A site that mixes charged and nonpolar side chains poses two chemical problems at once: a binder must cover the greasy surface, and it must compensate any polar group it takes away from water. The target here, a DUF1492 domain-containing protein from Paenibacillus, presents such a site across its helices and connecting loops. The binder is an antibody Fv. All structures and outcomes described are model predictions, not experimental results.

Target sequence: MYSQMEDIGQDTMFDVDNRLIICKLLEGLSSSVGREILLKLYIKDQKEAEVARELNISQQAVNRWKNKMLKELSQMLRSAN

Starting Fv: VH: EVQLVESGGGLVQPGGSLRLSCAASGYTFTDSPINWVRQAPGKGLEWVGWIVTFNGEATYAADFKRRFTFSLDTSKSTAYLQMNSLRAEDTAVYYCAKKSRPYGSYIGGLDVWGQGTLVTVSS VL: DIQLTQSPSSLSASVGDRVTITCSASQDIYKGLNWYQQKPGKAPKVLIYFANNLQSGVPSRFSGSGSGTDFTLTISSLQPEDFATYYCQQDNDFPYTFGQGTKVEIK

Backbone model:
């Protein structure tokens, strides 16, 4: 899991300062459900199973969206330099 | 009351340019992207693209990327669509639209629309 | 790009009929599909979001179902005010796209 986050930041990846950065970047993501999943996981600190129940999608889908959106964020950060 | 109001449409010759405005009110402008959607007479809806009002980052559908540019004036809570090298097929009603985002959710459709502004490209 | 194909392109029905409109996506969009109603001269109005959630203020005769690639909008008992064109729309990936529309005419 941490290997997909290495391009965004270091160590704990989602400490308080990183939440502010993620909040600013969420608006640019390509998927409405993807943004919602990242909001719930990293801003609201929900677990993947809880997010899956709330959205009425599988936990596997939550994990796939999470990983896709984290990759998209990583690409945005490299482009913004 | 949350409102979007388009303006700036009109008659323009092929190859010409036109700038549309989308004036927003009743909410914090930087909280929600502004989408541009067009509809040619008698035809369906077509997403032109959107601009993230927080940071100005724009995404365009491929057919518009070279000729259309989105921009913002956050001090006026206004988004702009600059259209260049206009063609007859660009004749349409142009809408701006956004999600109202109840409870901060990103889930939802485009539920706030302006009334549209007509662009006619004709020689 | 994700193509959305609606069926039928148009239909005529009587007041009280059950009407179904389908939307097929060219790839898996999970539940990332919204339904809009548009009446002549008006901006579109959201009916259903995230495949099956009823927008606030929309009559309960409207419902949505489906996930993945195949979605349905249902009007359980057609009313005169339901004469309109209906569009599906995906917000799962850029560019966002609409179906071509389904025109519903009252006999």
């Amino acid at each position: 899991m941490y290997s997909q986050m290495e391009d965004i930041g270091q160590d704990t990846m989602f400490d308080v300062d990183n939440r502010l950065i993620i909040c600013k970047l969420l608006e640019g993501l390509s998927s409405s459900v993807g943004r919602e999943i990242l909001l719930k996981l990293y801003i609201k600190d929900q677990k993947e199973a809880e997010v899956a129940r709330e959205l009425n999608i599988s936990q596997q889908a939550v994990n796939r969206w999470k990983n896709k959106m984290l990759k998209e964020l990583s690409q945005m950060l490299r482009s913004a330099n | 009351e949350v409102q979007l109001v388009e303006s700036g449409g009109g008659l323009v010759q092929p190859g010409g340019s036109l700038r549309l405005s989308c004036a927003a009110s009743g909410y914090t402008f930087t909280d929600s992207p502004i989408n541009w959607v067009r509809q040619a007479p008698g035809k369906g809806l077509e997403w032109v693209g959107w601009i993230v009002t927080f940071n100005g980052e724009a995404t365009y559908a491929a057919d518009f990327k070279r000729r259309f540019t989105f921009s913002l004036d956050t001090s006026k809570s206004t988004a702009y669509l600059q259209m260049n090298s206009l063609r007859a097929e660009d004749t349409a009603v142009y809408y701006c639209a956004k999600k109202s985002r109840p409870y901060g959710s990103y889930i939802g459709g485009l539920d706030v629309w302006g009334q549209g502004t007509l662009v006619t490209v004709s020689s | 790009d994700i193509q959305l194909t609606q069926s039928p392109s148009s239909l005529s029905a009587s007041v009280g009929d059950r009407v179904t409109i389908t939307c097929s996506a060219s790839q898996d969009i999970y539940k990332g599909l919204n339904w809009y109603q548009q009446k002549p001269g008006k901006a579109p109005k959201v009916l259903i979001y995230f495949a099956n959630n009823l927008q606030s203020g929309v009559p309960s005769r409207f419902s949505g179902s489906g996930s993945g690639t195949d979605f349905t909008l249902t009007i359980s008992s057609l009313q005169p005010e339901d004469f309109a064109t209906y569009y599906c729309q995906q917000d799962n990936d850029f560019p966002y796209t609409f179906g071509q529309g389904t025109k519903v005419e009252i006999k």

Numbering runs sequentially along each chain. Binder residues are marked VH or VL, and unmarked residues belong to the target. Each mutant is made from, and compared with, the best design so far, called the incumbent.

The first mutant is VH Phe54→Ile, in CDR-H2; predicted binding is preserved. The branched aliphatic side chain lies against Lys24 as the ring does, suggesting that this contact does not require aromaticity. The starting design remains the incumbent.

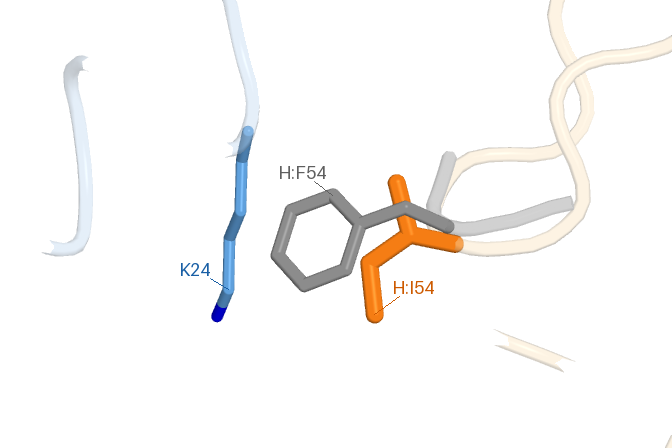
VH Phe54→Ile beside Lys24, with the old side chain in gray, the new in orange and the target in blue. Dashes in these pictures mark polar contacts in a single prediction; the text counts only contacts that most of the models share.

With VL Asn92→His, in CDR-L3, the binder likely ranks below the incumbent. Histidine still touches Trp65 and adds a backbone hydrogen bond to Ser31. Across the interface, however, VH Lys99 loses its hydrogen bond to Ser32, and VH Val52 and VH Ile107 lose packing, while VH Phe54 and VH Tyr106 gain some. The rearrangement may cost more than it returns, and the mutation is dropped.

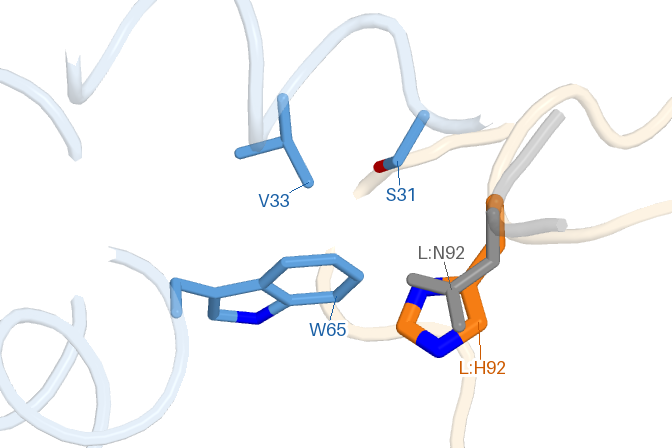
VL Asn92→His with Ser31, Val33 and Trp65.

For VH Glu57→Asp, in CDR-H2, the model expects binding to hold. Glutamate only grazes Gly28, and the shorter aspartate makes no lasting contact, so there seems little to lose. The incumbent stands.

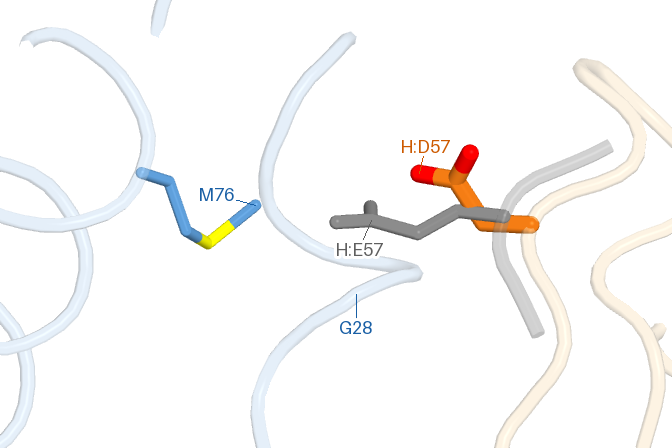
VH Glu57→Asp with Gly28 and Met76.

For VL Tyr96→Trp, in CDR-L3, computed binding is lower. Both residues hydrogen-bond to the backbone of Ser30, but only tyrosine also packs against that residue. The larger indole probably fits this target loop less closely, and tyrosine stays.

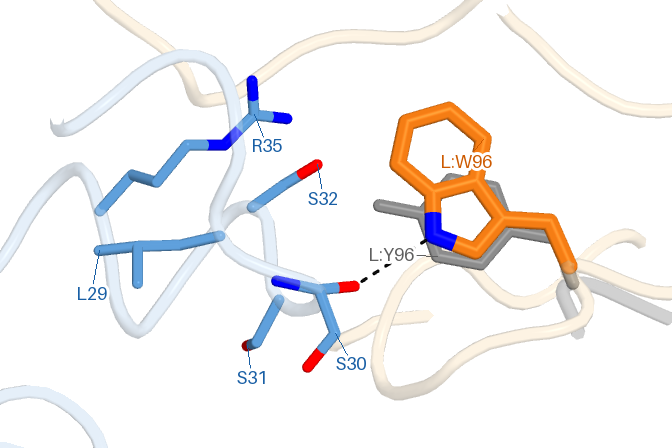
VL Tyr96→Trp with Leu29, Ser30, Ser31, Ser32 and Arg35.

After VH Ile107→Met in CDR-H3, VL Phe50→Tyr in CDR-L2 and VL Asn92→Trp together, modelled binding deteriorates. The methionine keeps Glu36 but trades Val33 for Leu55. The tyrosine adds a hydrogen bond to the Leu55 backbone, and the tryptophan reaches Val33 and bonds through its backbone to Ser31. Meanwhile, neighbouring VL Tyr30 and VL Lys31 lose contact with Trp65 and Ile57, respectively. Crowding is plausible, but no single mutation can be blamed, and none is kept.

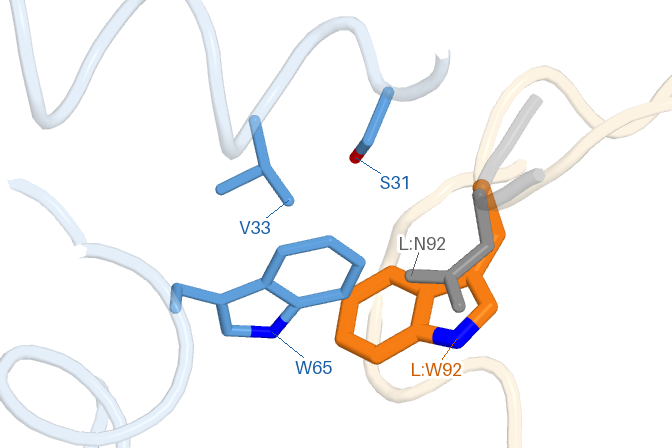
VL Asn92→Trp with Ser31, Val33 and Trp65.

VH Phe54→Glu is expected to leave the strength of the complex unchanged. Although an acid might pair with Lys24, this one gives up the ring's contact and finds no steady partner. New hydrogen bonds, from VH Tyr106 to Glu27 and from VL Lys31 to the Asn56 backbone, may compensate. The incumbent stays.

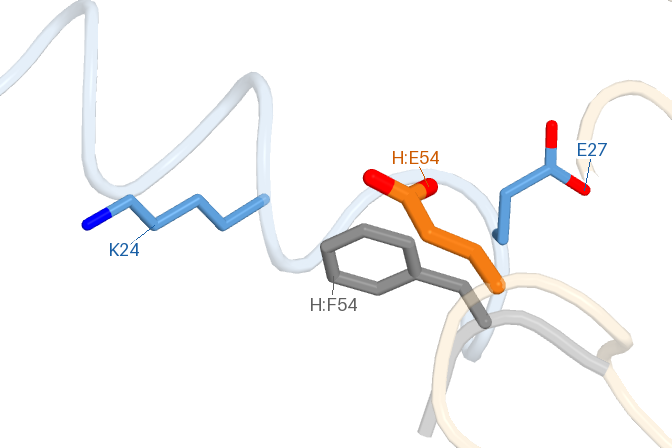
VH Phe54→Glu with Lys24 and Glu27.

The next mutant combines VH Asp31→Thr in CDR-H1, VH Phe54→Ser and VH Tyr106→Glu in CDR-H3; predicted binding is maintained. The threonine, like the aspartate, only brushes Glu27, while the serine exchanges packing against Lys24 for a hydrogen bond to Glu27. The new glutamate forfeits tyrosine's contacts with Leu26 and Leu39 but forms a salt bridge with Arg35. Polar gains may balance nonpolar losses, and the set is not adopted.

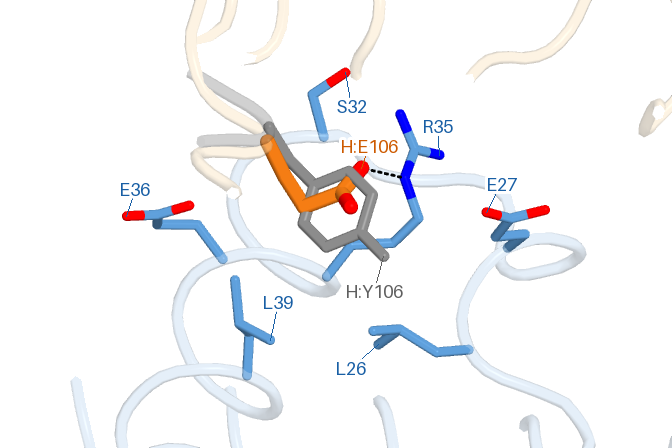
VH Tyr106→Glu with Leu26, Arg35, Glu36 and Leu39.

With VH Phe54→Met, the binder likely ranks alongside the incumbent. The flexible side chain takes over the contact with Lys24, further evidence of a permissive position. Phenylalanine is retained.

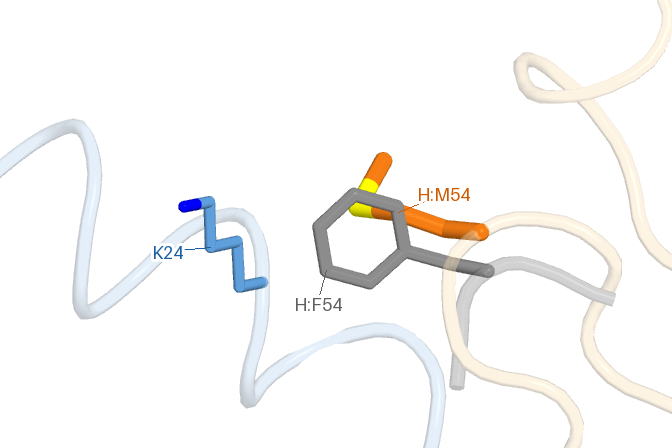
VH Phe54→Met beside Lys24.

For VH Tyr106→Phe, the model expects binding to rise. Without its hydroxyl, the ring keeps Leu26, Arg35 and Leu39 and gains Cys23 and Glu27, while the residue gives up its packing and backbone hydrogen bond with Glu36. VH Phe54 also reaches Leu25, though some contacts elsewhere lapse. A wholly nonpolar ring may settle more easily among the leucines and cysteine in this setting. This mutant becomes the incumbent.

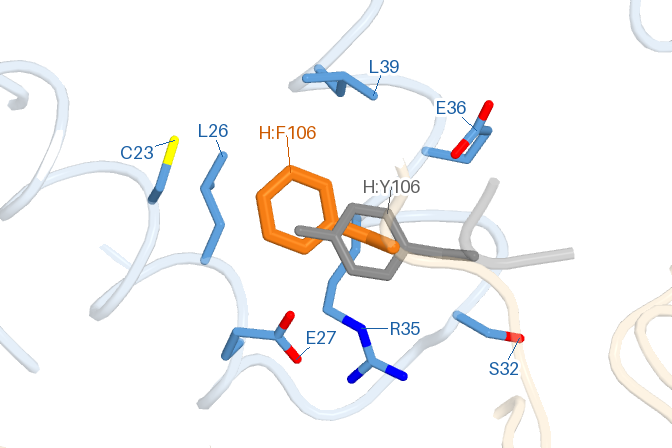
VH Tyr106→Phe with Cys23, Leu26, Glu27, Arg35, Glu36 and Leu39.

For VH Thr30→Tyr, in CDR-H1, computed binding is steady. Threonine's hydrogen bond to Lys24 gives way to a glancing contact, while VL Asp93 gains a hydrogen bond to Ser30. The lost bond appears dispensable or offset, and the incumbent is unchanged.

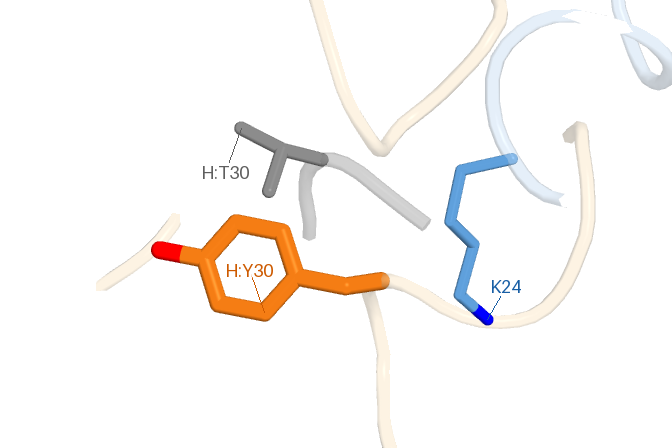
VH Thr30→Tyr beside Lys24.

Modelled binding after VH Pro102→Leu, in CDR-H3, improves. Neither residue makes steady contact with the target, but nearby VH Arg101 now meets Cys23, and the backbone of VH Gly104 hydrogen-bonds to Lys44. Proline restricts backbone geometry, so its removal probably lets the loop adopt a better-fitting shape. The leucine is carried forward.

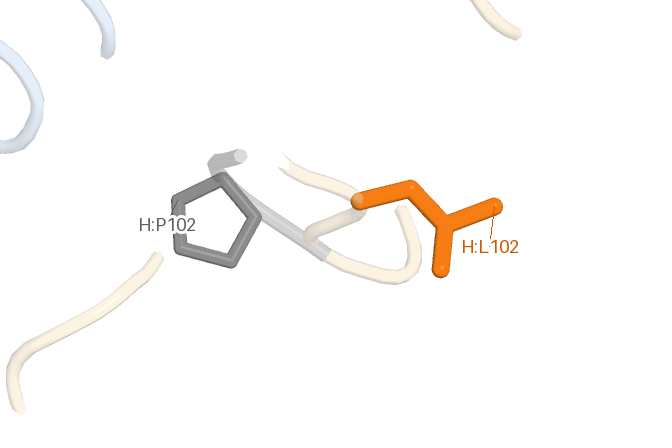
VH Pro102→Leu, with the old binder overlaid on the new pose and no target residue near enough to be drawn.

VL Tyr30→Ile, in CDR-L1, is expected to leave the complex about as stable as before. Isoleucine covers the same nonpolar patch of Val33, Ile57 and Trp65, and VL Asn92 gains a hydrogen bond to Ser31. An aliphatic side chain apparently suffices, but this mutant does not displace the incumbent.

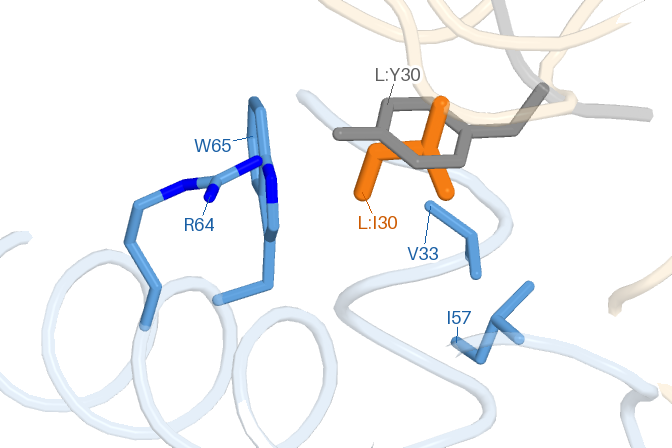
VL Tyr30→Ile with Val33, Ile57, Arg64 and Trp65.

The following mutant joins VH Ile107→Thr, VL Tyr30→Ile and VL Asn92→Phe; predicted binding is enhanced. The threonine and isoleucine keep their predecessors' contacts, with Glu36 and the nonpolar patch, respectively. The phenylalanine retains Trp65 and the backbone bond to Ser31 while adding Val33. New backbone hydrogen bonds also link VH Phe106 to Arg35 and VL Asp91 to Ser32.

Fuller coverage of the patch may help, yet tryptophan at VL 92 makes the same contacts in a mutant that fares worse, so ring size or surroundings may matter. Since VL Tyr30→Ile is neutral alone and the other two are not tested singly, credit goes to the combination, which becomes the incumbent.

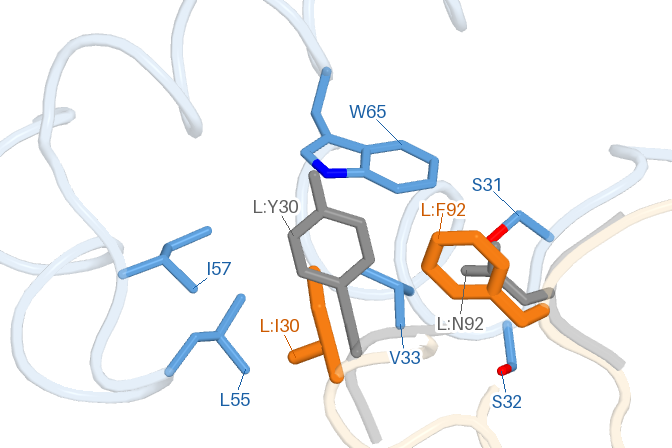
VL Asn92→Phe and VL Tyr30→Ile with Ser31, Val33, Ile57 and Trp65.

With VH Arg101→Trp in CDR-H3, VL Lys31→Glu in CDR-L1 and VL Phe50→Glu, the binder likely ranks far below the incumbent. The model cannot place this mutant reliably, so its contacts are unknown. In the incumbent, the arginine and lysine touch the target only lightly, whereas VL Phe50 rests on Ser32, Val33 and Leu55. A carboxylate facing that largely nonpolar surface is a reasonable suspect, although the three effects cannot be separated. All three mutations are discarded.

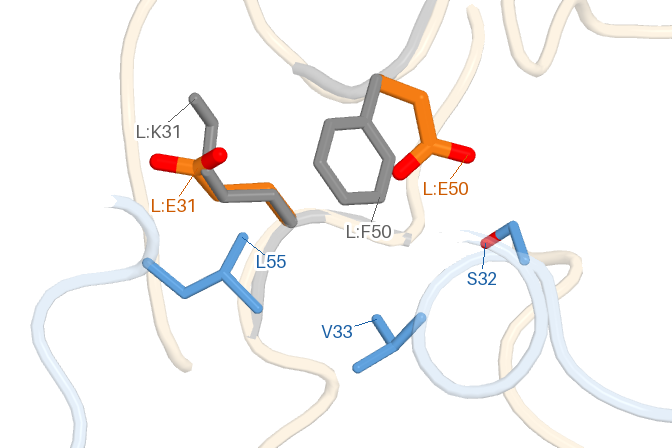
VL Phe50→Glu and VL Lys31→Glu, overlaid on the incumbent's pose, with Ser32, Val33 and Leu55.

For VH Pro33→Ile, in CDR-H1, the model expects binding to hold. Either residue lies against Glu27. VH Thr30 loses its bond to Lys24 and VH Trp50 its contact with Leu29, at no evident cost. Proline stays.

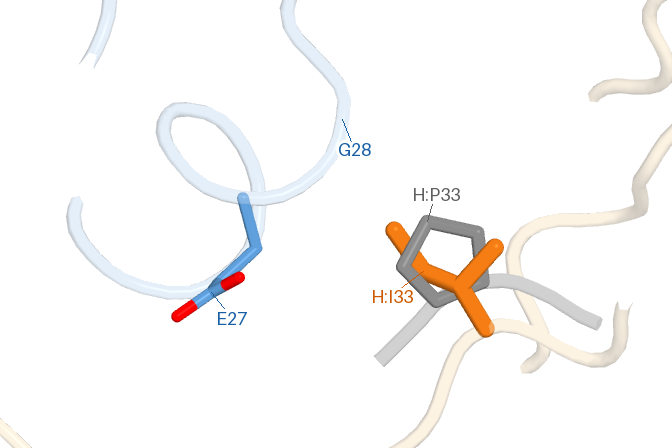
VH Pro33→Ile with Glu27 and Gly28.

For VH Asn55→Tyr, in CDR-H2, computed binding is steady. Asparagine only skims Met76 and Ala80, whereas the ring packs against both and against Leu25. The contacts do not explain why this added surface brings no gain, and the mutation is not taken up.

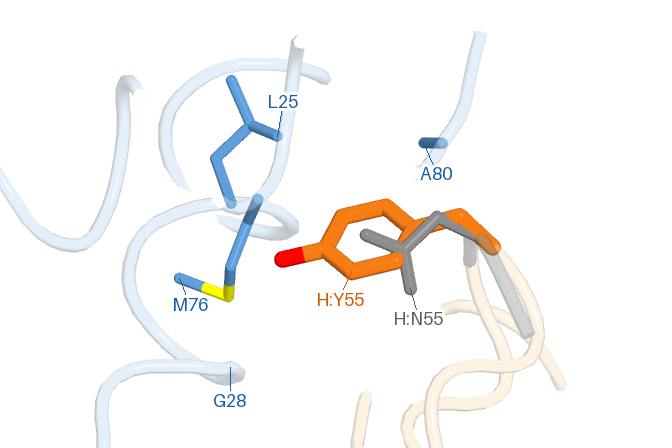
VH Asn55→Tyr with Leu25, Met76 and Ala80.

Modelled binding after the reversion VH Phe106→Tyr remains comparable. Tyrosine loses Cys23 but keeps Leu26, Glu27, Arg35, Leu39 and the backbone bond to Arg35. Phenylalanine's earlier advantage therefore seems to depend on its surroundings, which now include an altered CDR-H3. The incumbent is retained.

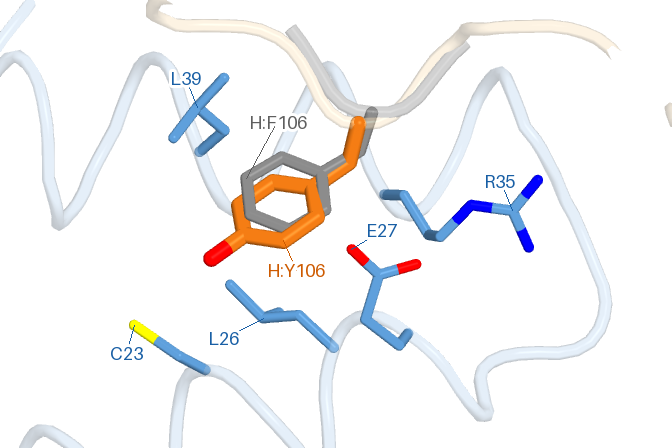
VH Phe106→Tyr with Cys23, Leu26, Glu27, Arg35 and Leu39.

The best design overall carries VH Pro102→Leu, VH Tyr106→Phe, VH Ile107→Thr, VL Tyr30→Ile and VL Asn92→Phe. It is predicted to bind far better than the starting Fv, with a confidently modelled interface.

Final Fv: VH: EVQLVESGGGLVQPGGSLRLSCAASGYTFTDSPINWVRQAPGKGLEWVGWIVTFNGEATYAADFKRRFTFSLDTSKSTAYLQMNSLRAEDTAVYYCAKKSRLYGSFTGGLDVWGQGTLVTVSS VL: DIQLTQSPSSLSASVGDRVTITCSASQDIIKGLNWYQQKPGKAPKVLIYFANNLQSGVPSRFSGSGSGTDFTLTISSLQPEDFATYYCQQDFDFPYTFGQGTKVEIK

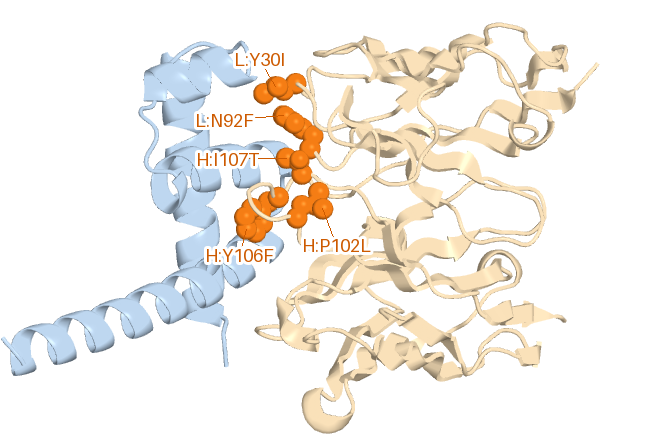
The final complex, with the target in pale blue, the binder in pale orange and the side chains that differ from the start as orange spheres.

Against this target, the predictions favor two nonpolar anchors. One is a ring at VH 106 among Leu26, Leu39 and Arg35, with phenylalanine at least as good as tyrosine, although glutamate paired with Arg35 is tolerated in one combination. The other is VL Ile30, VL Phe50 and VL Phe92 spread over Val33, Leu55, Ile57 and Trp65, adopted alongside the small VH Thr107 against Glu36. Between the anchors, VL Asp91, VL Phe92 and VL Tyr96 hydrogen-bond to the stretch from Ser30 to Ser32, and VH Lys99 pairs with Glu27. Leucine is preferred to proline at VH 102, probably for the loop shape it allows.

The substitutions tried at VH 30, 33, 54, 55 and 57 make little predicted difference. The predictions disfavor tryptophan at VL 96 and histidine at VL 92. They also warn against tryptophan at VL 92 combined with VL Tyr50 and VH Met107, and most strongly against glutamates at VL 31 and VL 50 combined with VH Trp101.